# Designing an antibody against a stress-response A/B barrel protein

An arginine on one of the target's helices meets both antibody chains in the starting design, pairing with a glutamate and lying against two aromatic rings. The target is a stress-response A/B barrel domain-containing protein, and the binder is an antibody Fv.

Target sequence: MLAHHVLFWLKADTTEEQQSAFRKGLESLQNIETVKHFHVGTPAPIERAVVDTTYTFSLVLFFEGMEGHDVYQVHDLHKAFLDEFRGLFEKVIIYDAN

Starting design: VH: EVKLEESGGGLVQPGGSMKLSCAASGFKDNIPFMDWVRQSPEKGLEWVAEIQNIGEFDAIHYAESVKGRFTVSRDDSKSSVYLQMNSLRAEDTGIYYCSGRSMDYWGQGTLVTVSA VL: QVVLTQSPGIMSASPGEKVTITCSASSSVRSNYWFQQKPGTSPKLWIYSGSIRTSGVPARFRGSGSGTSYSLTISRMEAEDAATYYCQQWPYDSITFGGGTKLEIK

All structures and changes in binding here come from computation, not measurement. Binder residues are marked HC (heavy chain) or LC (light chain) and numbered sequentially along each chain; unmarked residues, such as that arginine, Arg86, are the target's. Each variant is made from the parent sequence, the best design so far.

1. Q: HC Pro32 grazes Phe89 and Glu90, while LC Trp90 rests on Arg86 and Gly87. Do HC P32L and LC W90F give better affinity than the parent sequence has?

A: Yes, better predicted affinity, and both are kept. HC Leu32 lies against Phe89 and Val92, and LC Phe90 against Asp83 and Arg86. Elsewhere, HC Glu56 and HC Phe57 gain backbone hydrogen bonds to Gln73, while losses include HC Asp29's salt bridge to Lys91. Leucine plausibly suits its hydrophobic neighbours, but either mutation could be responsible.

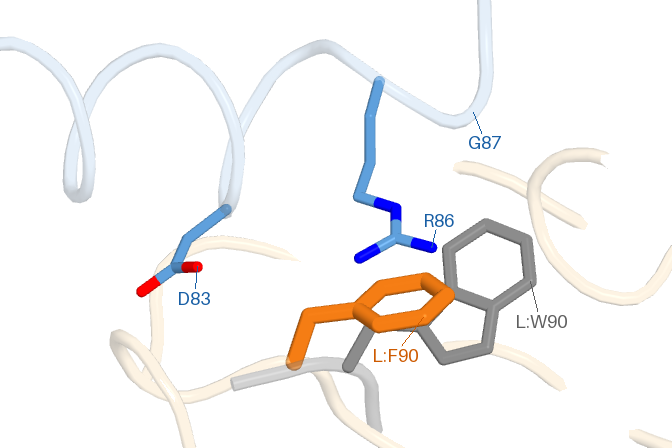
LC W90F, with the old side chain gray, the new one orange, and target Asp83, Arg86 and Gly87 blue. Throughout, dashed lines are the polar contacts of just the one model drawn; the text counts only contacts that most of the models share.

2. Q: HC Asp29 touches Lys91, and HC Ser102 hydrogen-bonds to Arg86. Does binding get worse or better with HC D29G and HC S102H?

A: Far worse, the prediction says. HC Gly29 makes no lasting contact. HC His102 bonds to the backbones of Arg86 and Phe89 but lacks serine's additional bond to Arg86, which may matter.

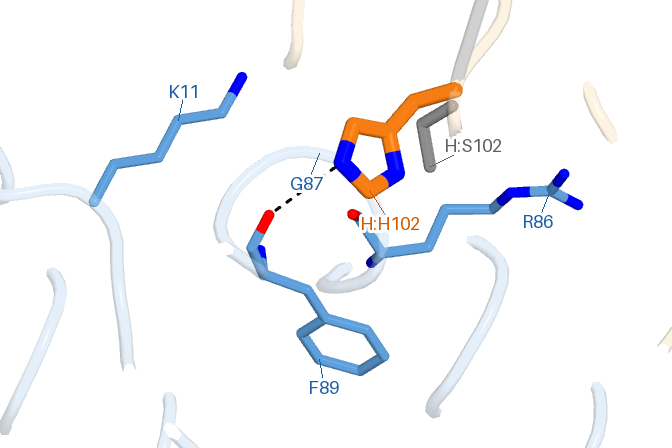
HC S102H beside target Lys11, Arg86, Gly87 and Phe89.

3. Q: HC D29Y changes the Lys91 contact, and HC F33M replaces a ring lying against Arg86 and Phe89. Would they be worth keeping?

A: No, predicted binding declines sharply. The complex cannot be modelled reliably, so the lost ring is only a suspect.

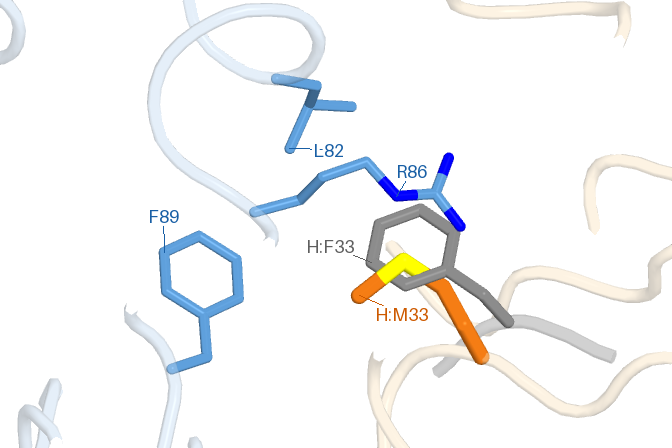
HC F33M beside target Leu82, Arg86 and Phe89.

4. Q: HC Asp29 meets Lys91, and HC Glu50 forms a salt bridge with Arg86. Is binding impaired by HC D29N with HC E50M?

A: Yes, severely impaired in the prediction, with no dependable structure. Methionine cannot balance the charge of Arg86, a plausible cause.

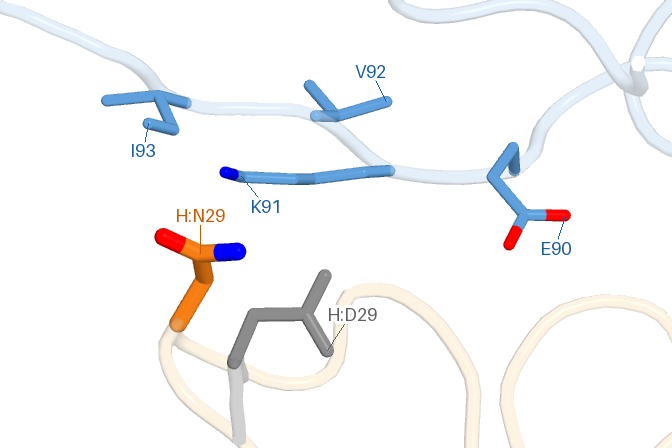
HC D29N beside target Glu90, Lys91 and Val92.

5. Q: HC Arg101 pairs with Glu90 and bonds to its backbone, though near the like charge of Lys11; LC Ser49 skims Gln18, Gly87 and Leu88. Do HC R101Y and LC S49D improve affinity?

A: No, computed affinity drops steeply. LC Asp49 rests on Leu88, but HC Tyr101 hardly reaches Arg86 or Glu90. Losing the salt bridge probably outweighs the light chain's new contacts.

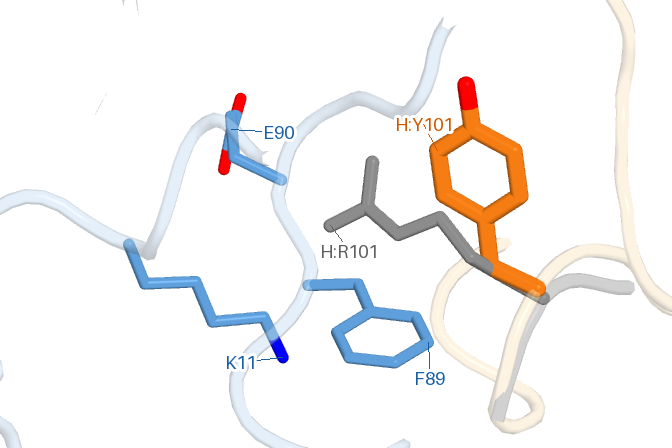
HC R101Y beside target Lys11, Phe89 and Glu90.

6. Q: HC D29L and HC S102H replace the Lys91 contact and the serine bonded to Arg86. Do they give better affinity than the parent sequence has?

A: No, far poorer predicted affinity. HC Leu29 finds no steady partner, and HC His102 again lies on Arg86, Gly87 and Phe89. The recurring histidine looks suspect, though both variants containing it also remove HC Asp29.

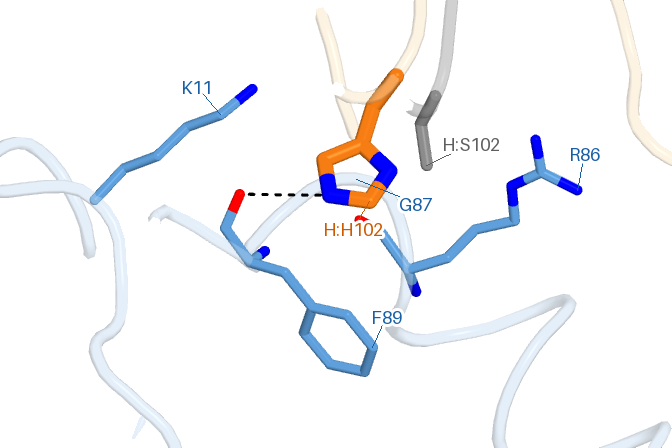
HC S102H with target Lys11, Arg86, Gly87 and Phe89.

7. Q: HC Asp35 just reaches Arg86, and framework residue LC Tyr48 leans on Lys11. Does binding get worse or better with HC D35P and LC Y48R?

A: Far worse, as computed, and no trustworthy structure emerges. Proline may distort the backbone, or arginine may repel Lys11.

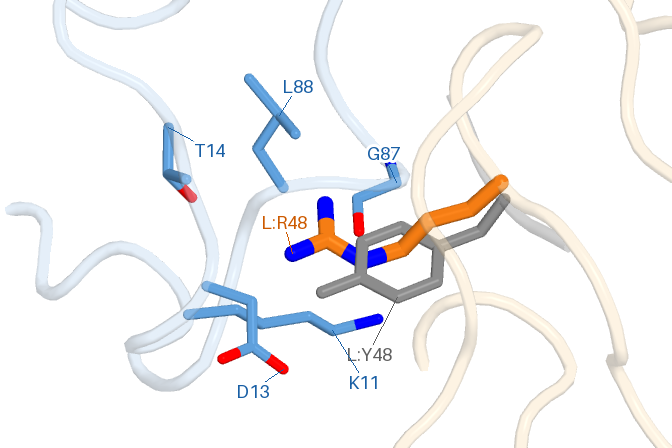
LC Y48R laid onto the parent sequence's pose, near target Lys11, Asp13 and Leu88.

8. Q: LC Arg30 lies along Ala80 and Glu84, and LC Ile52 against Gln18. Would LC R30Y and LC I52N be worth keeping?

A: Yes, predicted binding improves, and both join the parent sequence. LC Tyr30 rests on Glu84, while LC Asn52 hydrogen-bonds to Gln18 and the Asp13 backbone. An amide seems to suit this polar edge, though the tyrosine may contribute too.

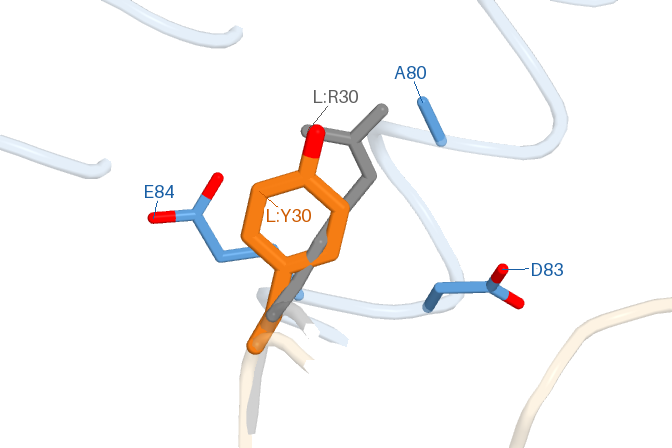
LC R30Y beside target Ala80, Asp83 and Glu84.

9. Q: HC Glu56 touches Met66, His69 and the similarly charged Asp96; LC Pro91 grazes Asp83. Is binding impaired by HC E56Y with LC P91R?

A: Not at all; it is predicted to be enhanced, and both carry forward. HC Tyr56 keeps the old contacts, reaches Leu2 and hydrogen-bonds to Asp96, while LC Arg91 only brushes Asp83. Relief of charge repulsion may help, but so might replacing a loop proline.

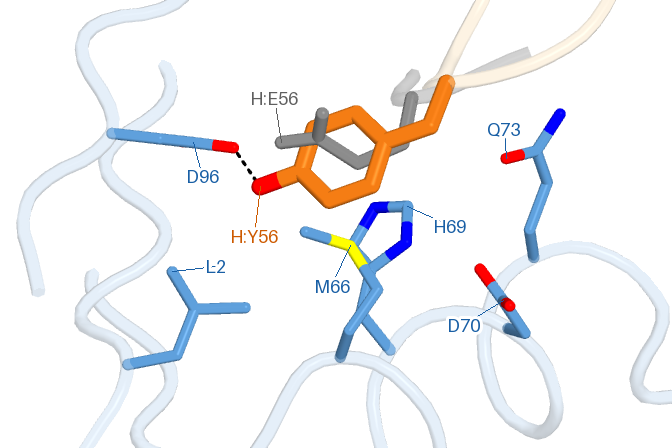
HC E56Y beside target Leu2, Met66, His69 and Asp96.

10. Q: HC Tyr56 hydrogen-bonds to Asp96, and LC Ser31 to the Glu84 backbone. Do HC Y56F and LC S31A improve affinity?

A: No, modelled affinity is steady, and the parent sequence stays. Both bonds disappear while HC Phe56 retains the ring's packing, suggesting that neither hydroxyl is essential.

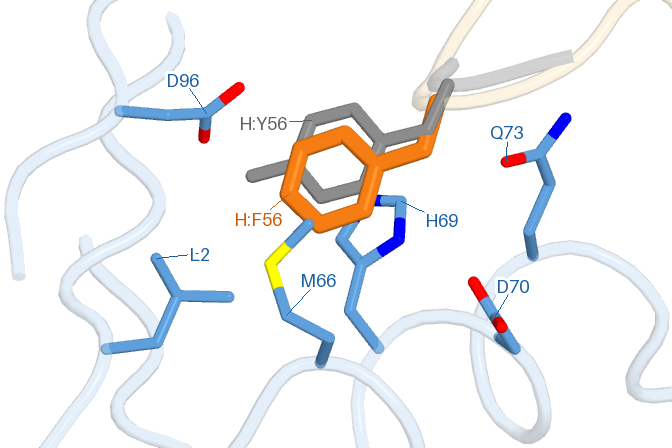
HC Y56F beside target Leu2, Met66, His69 and Asp96.

11. Q: HC Y56D replaces the ring beside Asp96, and HC S102R the serine bonded to Arg86. Do they give better affinity than the parent sequence has?

A: No, far poorer predicted affinity, with no reliable structure to inspect. Each could bring like charges together, and arginine may also be too bulky.

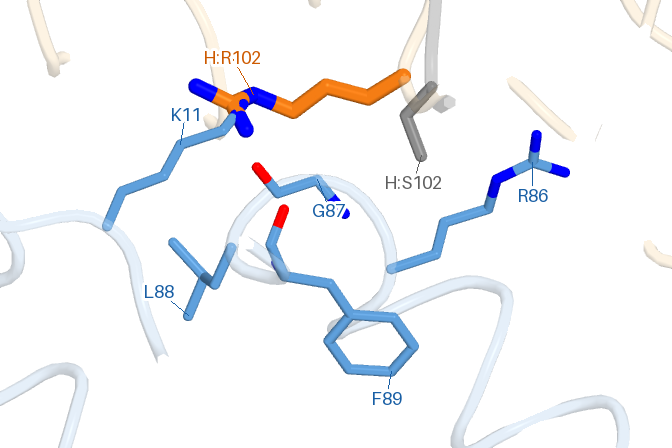
HC S102R laid onto the parent sequence's pose, near target Lys11, Arg86 and Gly87.

12. Q: HC Tyr56 sits among Leu2, Met66, His69 and Asp96, while LC Ser49 skims Gln18, Gly87 and Leu88. Does binding get worse or better with HC Y56W and LC S49Q?

A: Most likely neither, by prediction, so they are not kept. HC Trp56 reproduces tyrosine's contacts, and LC Gln49 meets Leu88 and bonds to the Glu84 backbone. Both sites apparently have room to spare.

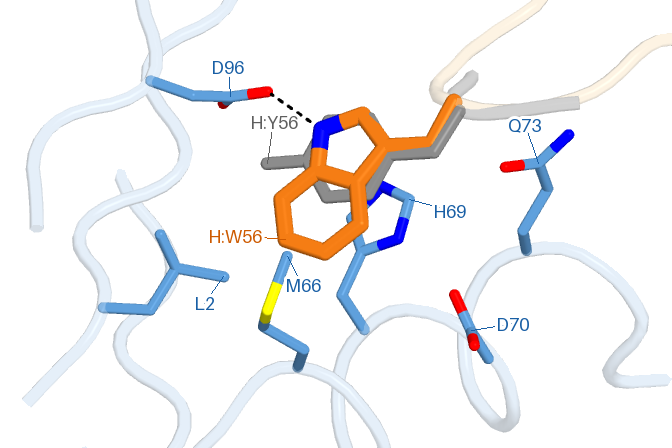
HC Y56W beside target Leu2, Met66, His69 and Asp96.

13. Q: HC Asp29 now only grazes Lys91 and Val92, as LC Arg53 does Asp13. Would HC D29N and LC R53T be worth keeping?

A: Not especially; predicted binding barely changes, and the parent sequence stands. HC Asn29 rests on Lys91, and LC Thr53 remains peripheral. This tolerance points to HC E50M as the problem in variant 4, although the parent sequence differs.

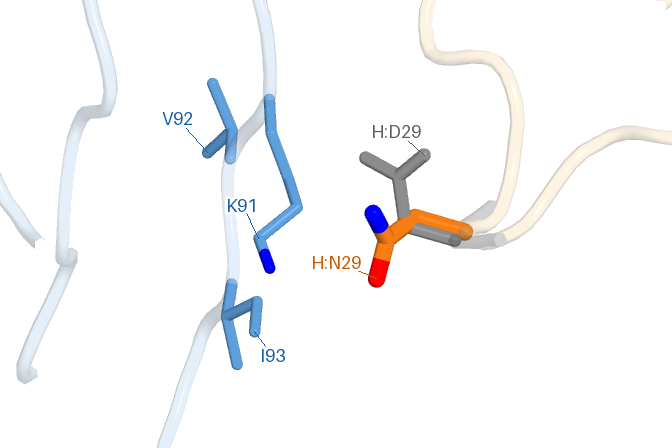
HC D29N beside target Lys91, Val92 and Ile93.

14. Q: HC Phe33 lies against Arg86 and Phe89, and LC Ser31 bonds to the Glu84 backbone. Is binding impaired by HC F33D with LC S31N?

A: Yes, predicted binding is greatly impaired. LC Asn31 keeps the bond and HC Asp33 forms a salt bridge with Arg86, but the ring's packing is gone, as is HC Tyr56's backbone bond to Gln73. Together with variant 3, this suggests that neither charge nor a flexible hydrophobic chain replaces the ring.

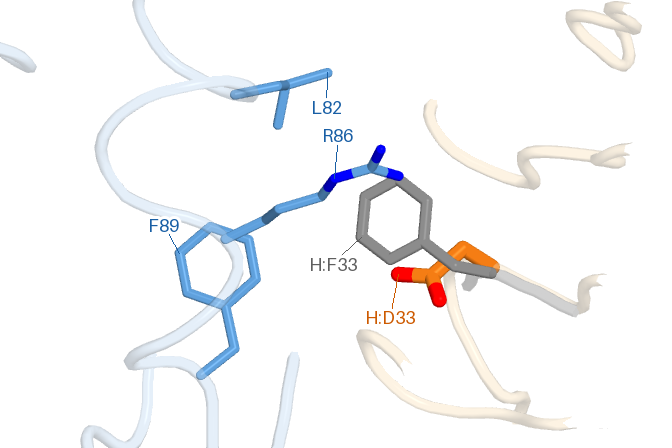
HC F33D beside target Leu82, Arg86 and Phe89.

15. Q: HC Gly55 brushes His69 and Gln73, and HC Tyr56 contacts Leu2, Met66, His69 and Asp96. Do HC G55S and HC Y56E improve affinity?

A: No, computed affinity is steady, and neither is adopted. HC Ser55 grazes Gln73, and HC Glu56 holds only the backbone bond to it. New contacts may compensate: HC Ile54 meets Leu82, and HC Asp58 pairs with Lys79. A ring at HC position 56 thus appears dispensable in this setting.

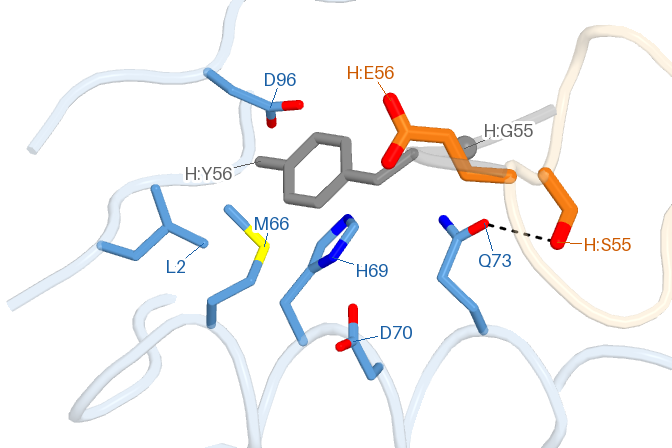
HC Y56E and HC G55S beside target Met66, His69, Gln73 and Asp96.

16. Q: HC Phe57 covers Asp70, Gln73 and Val74, and HC Ser102 bonds to Arg86. Do HC F57V and HC S102I give better affinity than the parent sequence has?

A: No, poorer predicted affinity. HC Val57 scarcely reaches Gln73, and the loop's backbone bonds to that residue vanish. HC Ile102 touches Lys11 and Gly87 instead of bonding to Arg86. Either loss could explain the decline.

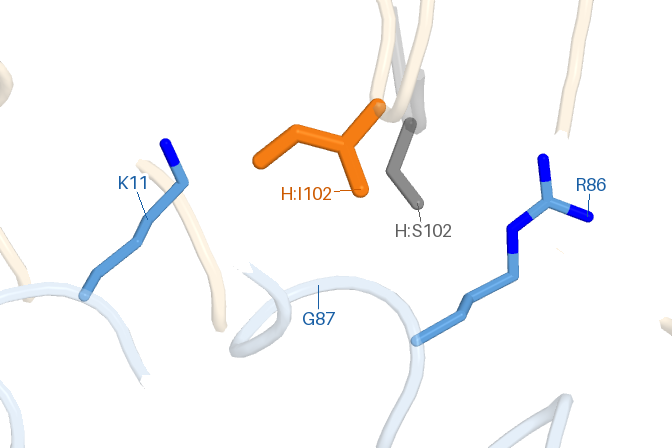
HC S102I beside target Lys11, Arg86 and Gly87.

The best design is variant 9, predicted to bind far better than the start, with a confidently modelled interface. It carries HC P32L, HC E56Y, LC R30Y, LC I52N, LC W90F and LC P91R.

Final design: VH: EVKLEESGGGLVQPGGSMKLSCAASGFKDNILFMDWVRQSPEKGLEWVAEIQNIGYFDAIHYAESVKGRFTVSRDDSKSSVYLQMNSLRAEDTGIYYCSGRSMDYWGQGTLVTVSA VL: QVVLTQSPGIMSASPGEKVTITCSASSSVYSNYWFQQKPGTSPKLWIYSGSNRTSGVPARFRGSGSGTSYSLTISRMEAEDAATYYCQQFRYDSITFGGGTKLEIK

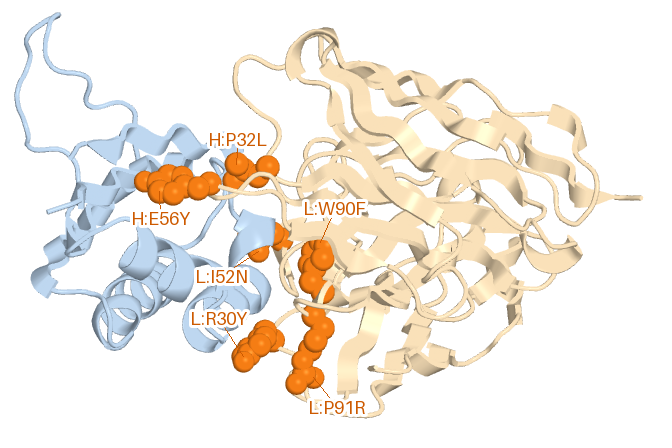
The final complex, with the target pale blue, the binder pale orange and side chains that differ from the start as orange spheres.

Because mutations come in pairs, preferences at single positions are inferences. The predictions favor surrounding Arg86 with an acid at HC 50, phenyl rings at HC 33 and LC 90, and a small hydrogen-bonding side chain at HC 102. They also favor retaining HC Arg101 opposite Glu90 and LC Tyr48 against Lys11.

Farther out, they favor a hydrophobic side chain at HC 32, an amide at LC 52, and aromatic rings at LC 30 and HC 57. HC 56 accepts tyrosine, phenylalanine or tryptophan, and even glutamate alongside HC Ser55. The changes to avoid are enlarging HC Ser102, removing the HC Phe33 ring and giving up the salt bridges to Arg86 or Glu90, even when new contacts appear in exchange.